Side-chain recognition between an antibody Fv and a bacterial protein

The target is a bacterial organic solvent tolerance-like N-terminal domain-containing protein: MKKRLWIGLILFCFLLTKYSYAIDGSELTITADKAVWDKKQGVTVLSGKVVVAKGKASFTADMVEITGQMGKIKALKGTGNIHFSDLERDITMLADRIELSDWEKQITASGKVKITRKETIADADTAVYSQSQQRVVLTGAATISQPNGNISGKKIIYHLQEERLEVIEGVRAWWKW

The starting binder is an antibody Fv: VH: QVQLQESGPGLVKPSETLSLTCTVSGFSVSGNIWHWVRQAPGKGLEWLGVIYDSGDTNYNTPFTSRLTISVDTSKNQFSLKLSSVTAADTAVYYCARELGFAFDHWGQGTLVTVSS VL: EIVLTQSPDFQSVTPKEKVTITCRASQSVVYNLHWYQQKPDQSPKLLIKHASTLMSGIPSRFSGSGSGTDFTLTINSLEAEDAATYYCQQGFFRPITFGQGTKLEIK

Modelled complex:
């Protein structure tokens, strides 16, 4: 119950029902031009203008691979031109790939990641949201930019509960006071 | 104050290359996503293409063979080249910034006429 | 390509009246639908992003609604300065596309 109430910056709230249930009545929807089911391997591949949506969060991809069985998704991988939005948190994201796994409290975006919230832009090679650790970790030429300045490093950690930013290794910063 | 300003020749001959520059002030051209959009006289808006801060581009299908978008970080500018123009390319050309999948800043627009 | 079809193409309206403009997408864009106002000889101006989020500085008489394929821009009490052409835009898929526009004039 309490875990369904806590959601990170770039989350899809469609974690498996085994841990919690949806209270807002929103359903997961997936649309695509083509779908191929391999029941033997437990894999569904959707391709062509794929849209994954739940509530106010959604993303598009060129292809989505779903691993798991009916009622229990182990992993969801999106590849190609990821366009993600979460209207509740006012977040959008671009990436080459997105992955939600069956240990599931982790969402990984990779490949030229750009996250936008209001006038703040975060760039990195990889962004990892961890629900268990309540943080977002940006790695690979990580930068956070605002109109009045920016900060960069090899790794940036945003601690969600503390609302605290930690920048590690090769820190460079510029501000307009 | 953020401003985008298009510049370039207002008249281009058929079969030649249309070349425009967008000068950005108040933002760095680096780290942002930039678009070109055009509007033929009396017509609607037509998206031409985008350049990402990675340098990757994506062009609208009719323009894939004729369009080049590039960035000059030293001048804080990005540019458009459209080759082999015809009268159908006569339009007001806008540069724009994308934030969160929408265009939150636009240039003033510059009319380019393709005429013999 | 995602086609956005606006309705009506043109409307002549009396000040203080409620105006409704629709945008229909050829396939779902979920909430990724944005509205622009363009006055004569001006560049477009972003009014509403993501179907319903009003941009800073835009009068509260403007509102947006909808999801999936059907979207609505509403002006609840038309002012004279609202005479303009209005466009919807989707940014979820490439190529980015605009509606054909809806021109509002004041009677």
């Amino acid at each position: 119950m309490k875990k369904r109430l806590w959601i990170g910056l770039i989350l899809f709230c469609f974690l498996l029902t085994k841990y919690s249930y949806a209270i807002d009545g929103s359903e997961l929807t997936i649309t695509a031009d083509k779908a191929v089911w391999d029941k033997k391997q437990g894999v569904t591949v959707l391709s062509g203008k794929v849209v994954v949506a739940k509530g106010k969060a959604s993303f598009t991809a060129d292809m989505v691979e779903i691993t798991g069985q009916m009622g229990k998704i182990k992993a969801l991988k999106g590849t190609g031109n990821i366009h993600f939005s979460d209207l509740e948190r006012d977040i959008t994201m671009l990436a080459d790939r997105i992955e939600l796994s069956d240990w599931e409290k982790q969402i990984t975006a990779s490949g030229k990641v750009k996250i936008t919230r209001k006038e703040t832009i975060a760039d990195a090679d990889t962004a990892v949201y961890s629900q268990s650790q309540q943080r977002v970790v940006l790695t690979g030429a990580a930068t956070i930019s605002q109109p009045n300045g920016n900060i960069s490093g090899k790794k940036i950690i945003y601690h969600l509960q503390e609302e605290r930013l930690e920048v590690i290794e090769g820190v460079r910063a510029w501000w307009k006071w | 104050q953020v401003q985008l300003q298009e510049s370039g020749p207002g008249l281009v001959k058929p079969s030649e290359t249309l070349s425009l520059t967008c000068t950005v002030s108040g933002f760095s051209v680096s780290g942002n996503i930039w678009h070109w959009v055009r509007q033929a006289p009396g017509k609607g808006l037509e998206w031409l293409g985008v350049i990402y801060d990675s340098g990757d581009t994506n062009y609208n299908t009719p323009f894939t063979s004729r369009l080049t978008i590039s960035v000059d970080t030293s001048k804080n500018q990005f540019s458009l080249k459209l080759s082999s123009v015809t009268a159908a390319d006569t339009a007001v050309y806008y540069c724009a910034r994308e934030l969160g999948f929408a265009f939150d800043h636009w240039g003033q627009g510059t009319l380019v006429t393709v005429s013999s | 390509e995602i086609v956005l079809t606006q309705s009506p193409d043109f409307q002549s309206v009396t000040p203080k009246e409620k105006v409704t403009i629709t945008c229909r997408a050829s396939q779902s864009v979920v909430y990724n639908l944005h509205w622009y106002q363009q006055k004569p000889d001006q560049s477009p101006k972003l009014l509403i992003k993501h179907a319903s989020t009003l941009m800073s500085g835009i009068p509260s008489r403007f509102s947006g609604s909808g999801s999936g394929t059907d979207f609505t821009l509403t002006i609840n009490s038309l002012e004279a300065e609202d005479a303009a052409t209005y466009y919807c835009q989707q940014g979820f898929f490439r190529p980015i596309t605009f509606g054909q526009g809806t021109k509002l004039e004041i009677k």

Binder residues carry the prefix H: (heavy chain) or L: (light chain), target residues carry none, and numbering is sequential along each chain. All structures and binding outcomes here are computed predictions, not experimental measurements.

The site consists of β-strands and adjoining loops. H:F101 of CDR-H3 rests against H83, F84, T92 and L94, while L:F92 of CDR-L3 covers S58, F59, T60 and H83. In CDR-H2, H:D53 and H:D56 form salt bridges with K114 and K112, respectively. L:Y31 and L:H50 meet the loop residue L87, and the framework residue L:K49 pairs with D90. Each variant is made from, and compared with, the current lead, which at first is the starting binder.

1. H:S54G with L:F92I is expected to lower affinity for the target sharply. In the lead, H:S54 only grazes K112, whereas L:F92 lies across S58, F59, T60 and H83 and makes a backbone hydrogen bond to T60. The variant cannot be placed reliably on the target. Loss of the broad aromatic face is a plausible cause, although the glycine may also loosen CDR-H2.

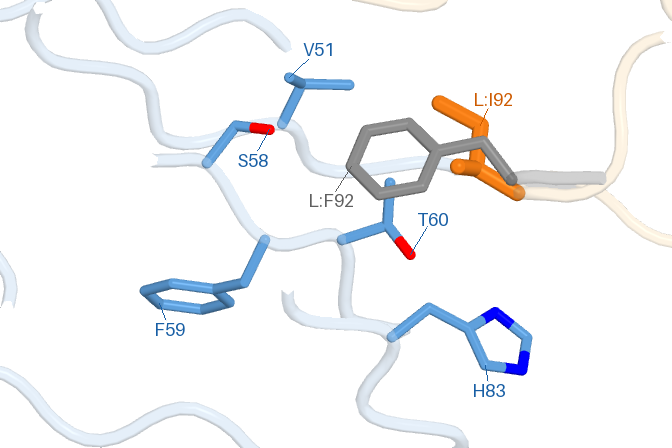
L:F92I overlaid on the earlier pose, with the old side chain gray, the new one orange, and target residues including S58, F59, T60 and H83 blue. Throughout, dashed lines are the polar contacts of just the one model drawn; the description keeps to bonds found in a majority of the models.

2. With H:D53E, the binder is predicted to hold the target far less firmly. The aspartate bridges to K114 while lying close to the like-charged D123. Glutamate keeps the charge and adds a methylene group, which may spoil the bridge or increase the repulsion. No dependable binding geometry emerges to decide between these readings.

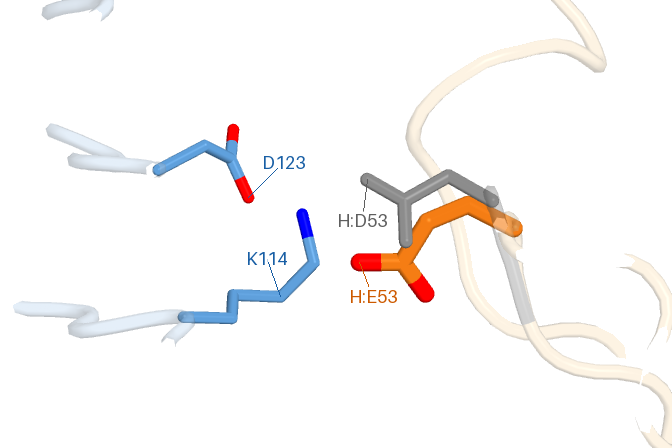
H:D53E beside target residues K114 and D123.

3. For the variant combining H:D56T and H:F101Y, we would expect weaker binding than the current lead's. Threonine gives up the salt bridge to K112 and scarcely reaches that lysine. Tyrosine keeps the ring's packing and adds hydrogen bonds to the backbone of F84 and M93, but those from L:Q27 to K49 and from L:F92 to T60 disappear. The new bonds apparently fail to offset the losses, though neither replacement can be blamed alone.

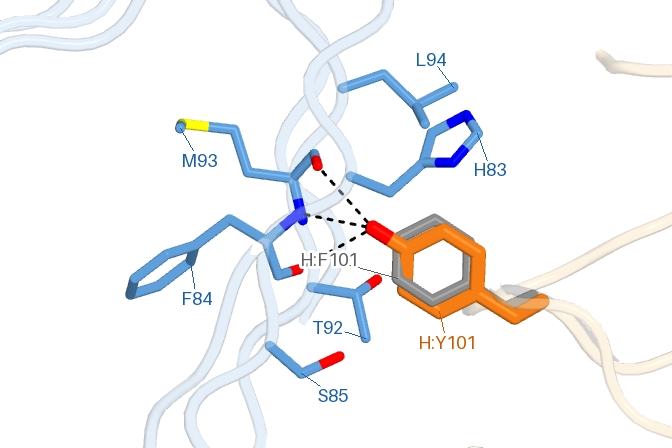
H:F101Y among target residues H83, F84, T92, M93 and L94.

4. According to the model, H:F101R probably impairs recognition severely. The binder adopts a different pose, in which arginine hydrogen-bonds to the backbone of G55, K56 and A57 and leans on L87. A flexible, charged side chain seems poorly suited to the patch around F84 and L94 that the phenyl ring covers in the lead.

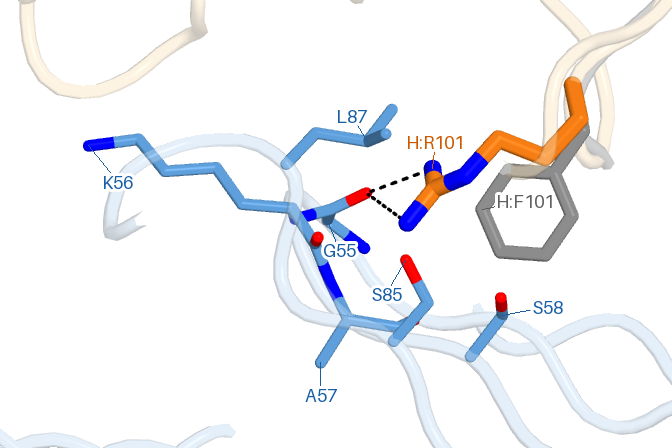
H:F101R, with the old binder overlaid on the new pose near target residues G55, K56, A57 and L87.

5. H:D53E together with L:V30Q is expected to lower affinity greatly. The lead's aspartate pairs with K114 and its valine sits against A53 and S58, but the variant has no trustworthy pose for comparison. Since H:D53E is very damaging alone, the result says little about the glutamine.

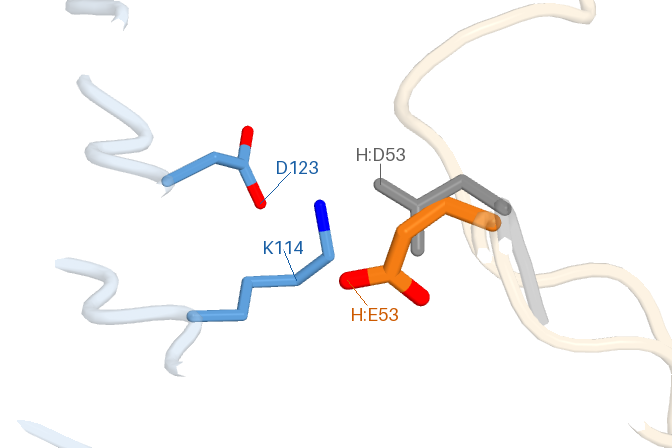
H:D53E overlaid on the earlier pose, with target residues K114 and D123.

6. With H:F103L and H:D104N, the binder is predicted to hold the target more firmly, and this variant becomes the current lead. Neither CDR-H3 position makes lasting contact with the target, before or after. Elsewhere, H:R97 gains a salt bridge to E119 and L:N32 a hydrogen bond to S85, while L:Q27 loses its hydrogen bond to K49. The effect appears indirect: the loop may settle differently, or removing a nearby negative charge may free H:R97. The two replacements are not tested separately.

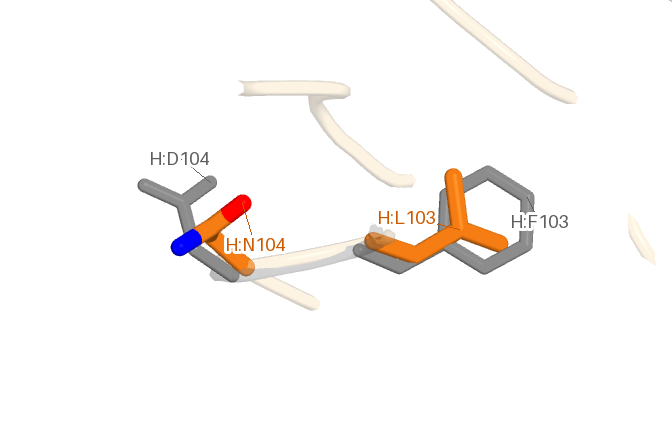
H:F103L and H:D104N, with no target residue near enough to be drawn.

7. For the L:K49R variant, we would expect stronger binding than the current lead's, and the replacement is carried forward. The lysine, paired with D90 in the starting binder, makes only marginal contact with it in the lead. Arginine restores the salt bridge, probably because its longer reach and broad guanidinium group meet the carboxylate more easily.

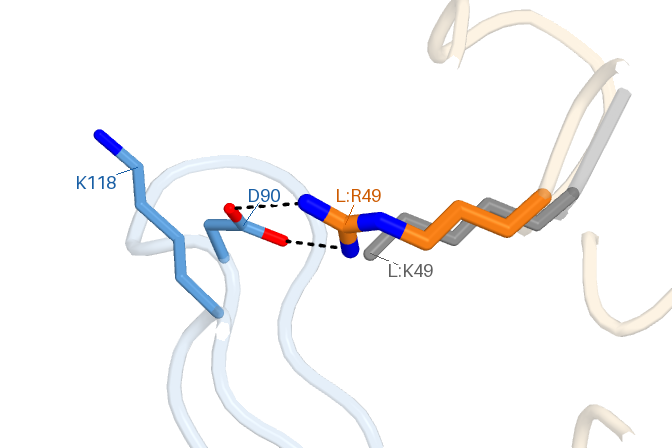
L:K49R with target residues D90 and K118.

8. In the model, H:L99H combined with L:H50L probably impairs recognition. Histidine retains the packing of H:L99 against T116, E119 and I121 and adds a hydrogen bond to the K118 backbone. The new light-chain leucine still meets L87. These contacts do not explain the decline, although partly burying a polar ring in place of leucine could carry a cost.

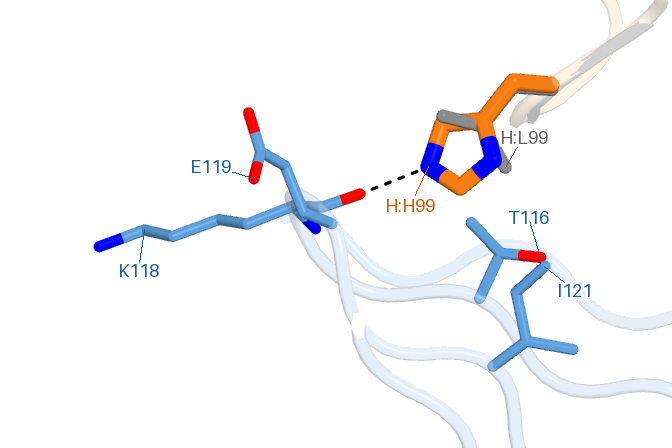
H:L99H among target residues T116, K118, E119 and I121.

9. L:M55Q is expected to leave affinity essentially intact. This CDR-L2 position has no persistent contact with the target as either methionine or glutamine, which is consistent with its tolerating a more polar side chain. The lead keeps methionine.

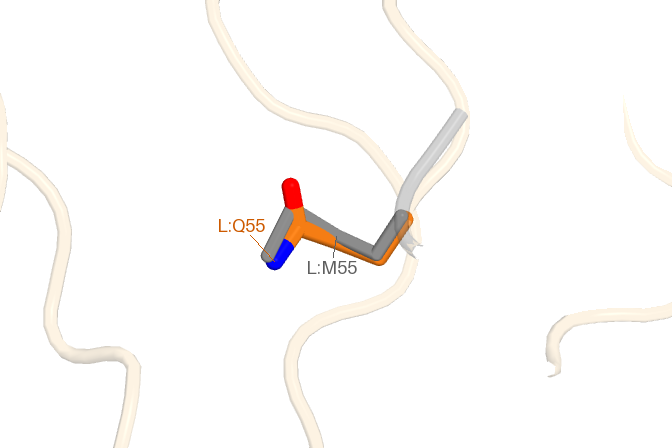
L:M55Q, with no target residue close enough to show.

10. With H:D53T, the modelled binder holds the target much less firmly. Threonine hydrogen-bonds to both K114 and D123, rests against K114 and removes the close approach of like charges, but it cannot form the salt bridge. Taken with H:D53E, this suggests that the position needs both the negative charge and the short reach of aspartate.

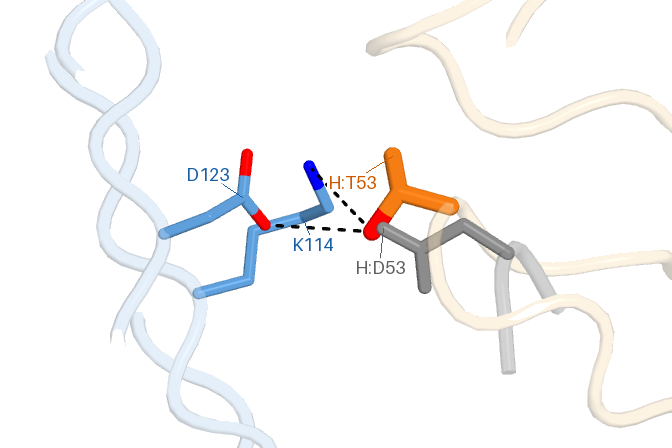
H:D53T beside target residues K114 and D123.

11. For the variant carrying H:F101G and L:F92L, we would expect far weaker binding than the current lead's. In the lead, both rings touch H83, one extending toward L94 and the other toward S58 and T60. Without them, the model finds no reliable placement. The loss of so much packing surface is a likely reason, though the share of each replacement is unknown.

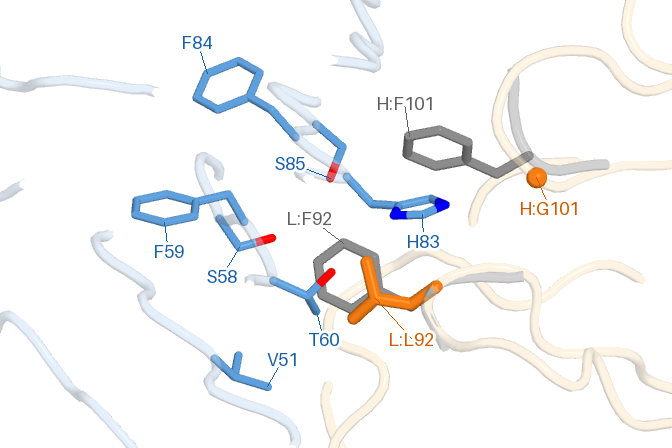
H:F101G and L:F92L overlaid on the earlier pose, near target residues S58, F59, T60, H83 and F84.

12. The model indicates that L:G91H probably enhances recognition, and the variant becomes the current lead. Histidine, like glycine, only brushes H83. The contacts change elsewhere: L:R94 gains packing and a hydrogen bond with N81, L:Q27 settles against K49, and H:Y52 leaves L94. Replacing a flexible glycine may steady CDR-L3 in a shape that presents its other side chains better.

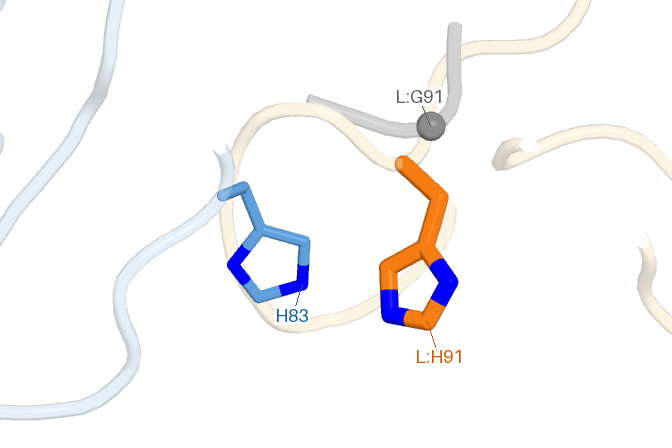
L:G91H beside target residue H83.

13. L:R49S is expected to lower affinity. Serine loses the salt bridge to D90 and makes no sustained contact of its own, and the return of H:Y52 to L94 evidently does not compensate. Together with L:K49R, this points to a need for a long, positively charged side chain at this framework position.

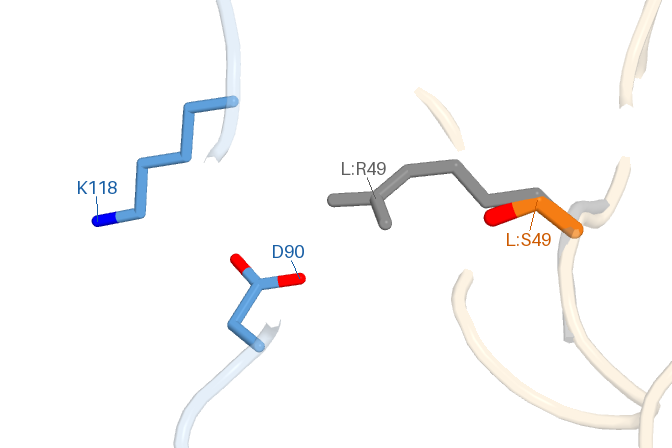
L:R49S with target residues D90 and K118.

14. With L:S28R and L:Y31T, the binder is predicted to hold the target far less firmly. Serine only skims V51, and arginine adds equally faint contacts with T29 and A53. Threonine keeps the tyrosine's contact with L87 but loses K56. The pairings of L:Q27 with K49, L:N32 with S85 and L:F92 with H83 also lapse, while L:F92 gains V51 and H:Y52 regains L94. The two CDR-L1 replacements together seem to shift how the light chain sits.

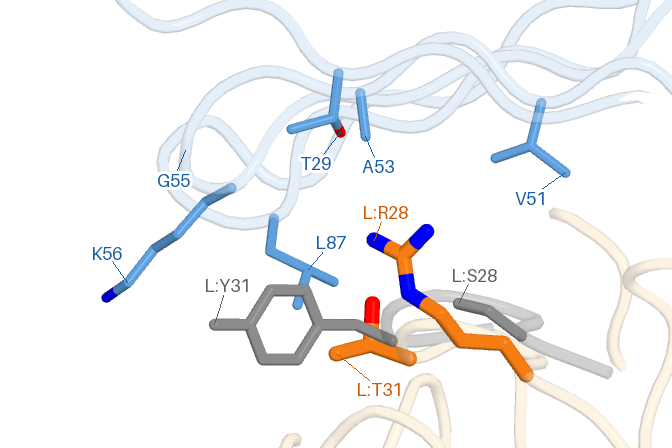
L:S28R and L:Y31T near target residues T29, V51, A53, K56 and L87.

15. For the L:V30S variant, we would expect binding on par with the current lead's. Serine exchanges valine's packing against S58 for a hydrogen bond to the same residue, and L:H50 slips off L87. The small, polar S58 appears to accept either kind of partner. The lead retains valine.

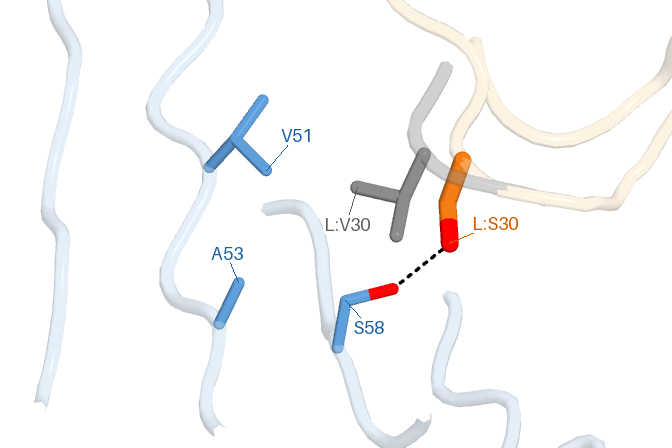
L:V30S with target residues V51, A53 and S58.

16. According to the model, H:F101L probably impairs recognition. Leucine still reaches H83, T92 and L94 but loses F84. The H:R97 bridge to E119 also goes, as does the packing of L:H50 against L87 and L:R94 against H83, while L:F92 picks up V51. The setback is milder than with arginine, suggesting that a nonpolar side chain does part of the work and the full ring seats the interface better.

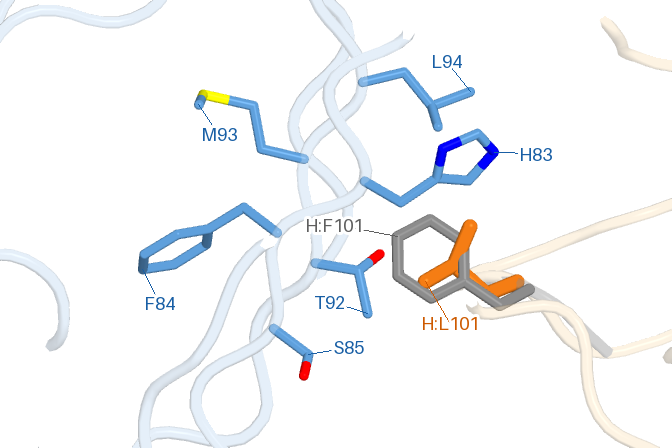
H:F101L among target residues H83, F84, T92 and L94.

17. L:H50T is expected to leave affinity about where it is. Threonine lies against L87 as histidine does, so this CDR-L2 contact does not appear to require a ring. The replacement is not carried forward.

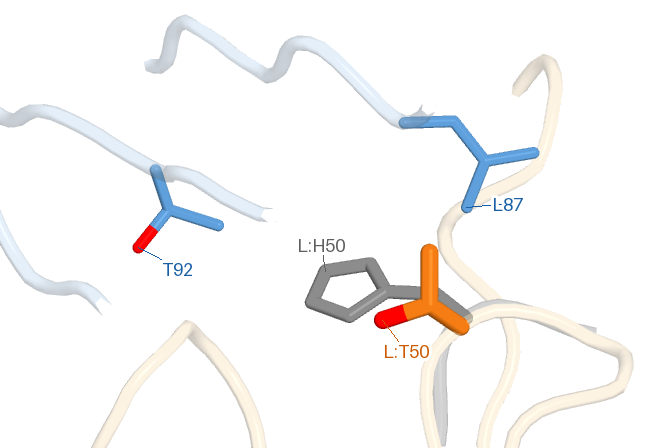
L:H50T with target residues L87 and T92.

The best design overall is variant 12, which carries H:F103L, H:D104N, L:K49R and L:G91H. Its interface is modelled with confidence, and it is predicted to bind far better than the starting Fv.

Its sequence is: VH: QVQLQESGPGLVKPSETLSLTCTVSGFSVSGNIWHWVRQAPGKGLEWLGVIYDSGDTNYNTPFTSRLTISVDTSKNQFSLKLSSVTAADTAVYYCARELGFALNHWGQGTLVTVSS VL: EIVLTQSPDFQSVTPKEKVTITCRASQSVVYNLHWYQQKPDQSPKLLIRHASTLMSGIPSRFSGSGSGTDFTLTINSLEAEDAATYYCQQHFFRPITFGQGTKLEIK

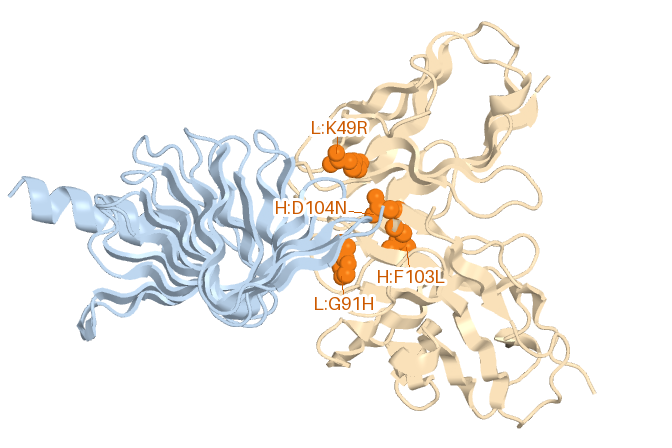
The final complex, with the target pale blue, the binder pale orange, and the side chains that differ from the start as orange spheres.

The predictions favor a binder with an aromatic core around H83. H:F101 is best kept as phenylalanine, covering F84, T92 and L94. L:F92 spans the strand from S58 to T60, and L:Y31 reaches K56 and L87. Both are worth retaining, although each is replaced only alongside another residue.

Around this core, the predictions favor complementary charges of suitable length. The clearest cases are the short H:D53 opposite K114 and the long L:R49 opposite D90, with less direct support for H:D56 opposite K112 and H:R97 opposite E119. Positions with little or no target contact also count: L:H91 and the pair H:L103 and H:N104 appear to help other residues engage. L:V30, L:H50 and L:M55 each tolerate the polar replacement tested alone there, without predicted gain.

The changes to avoid are shrinking the central rings, putting a charge at H:F101, lengthening or neutralizing H:D53, and shortening L:R49. In these predictions, added hydrogen bonds do not make up for a lost salt bridge.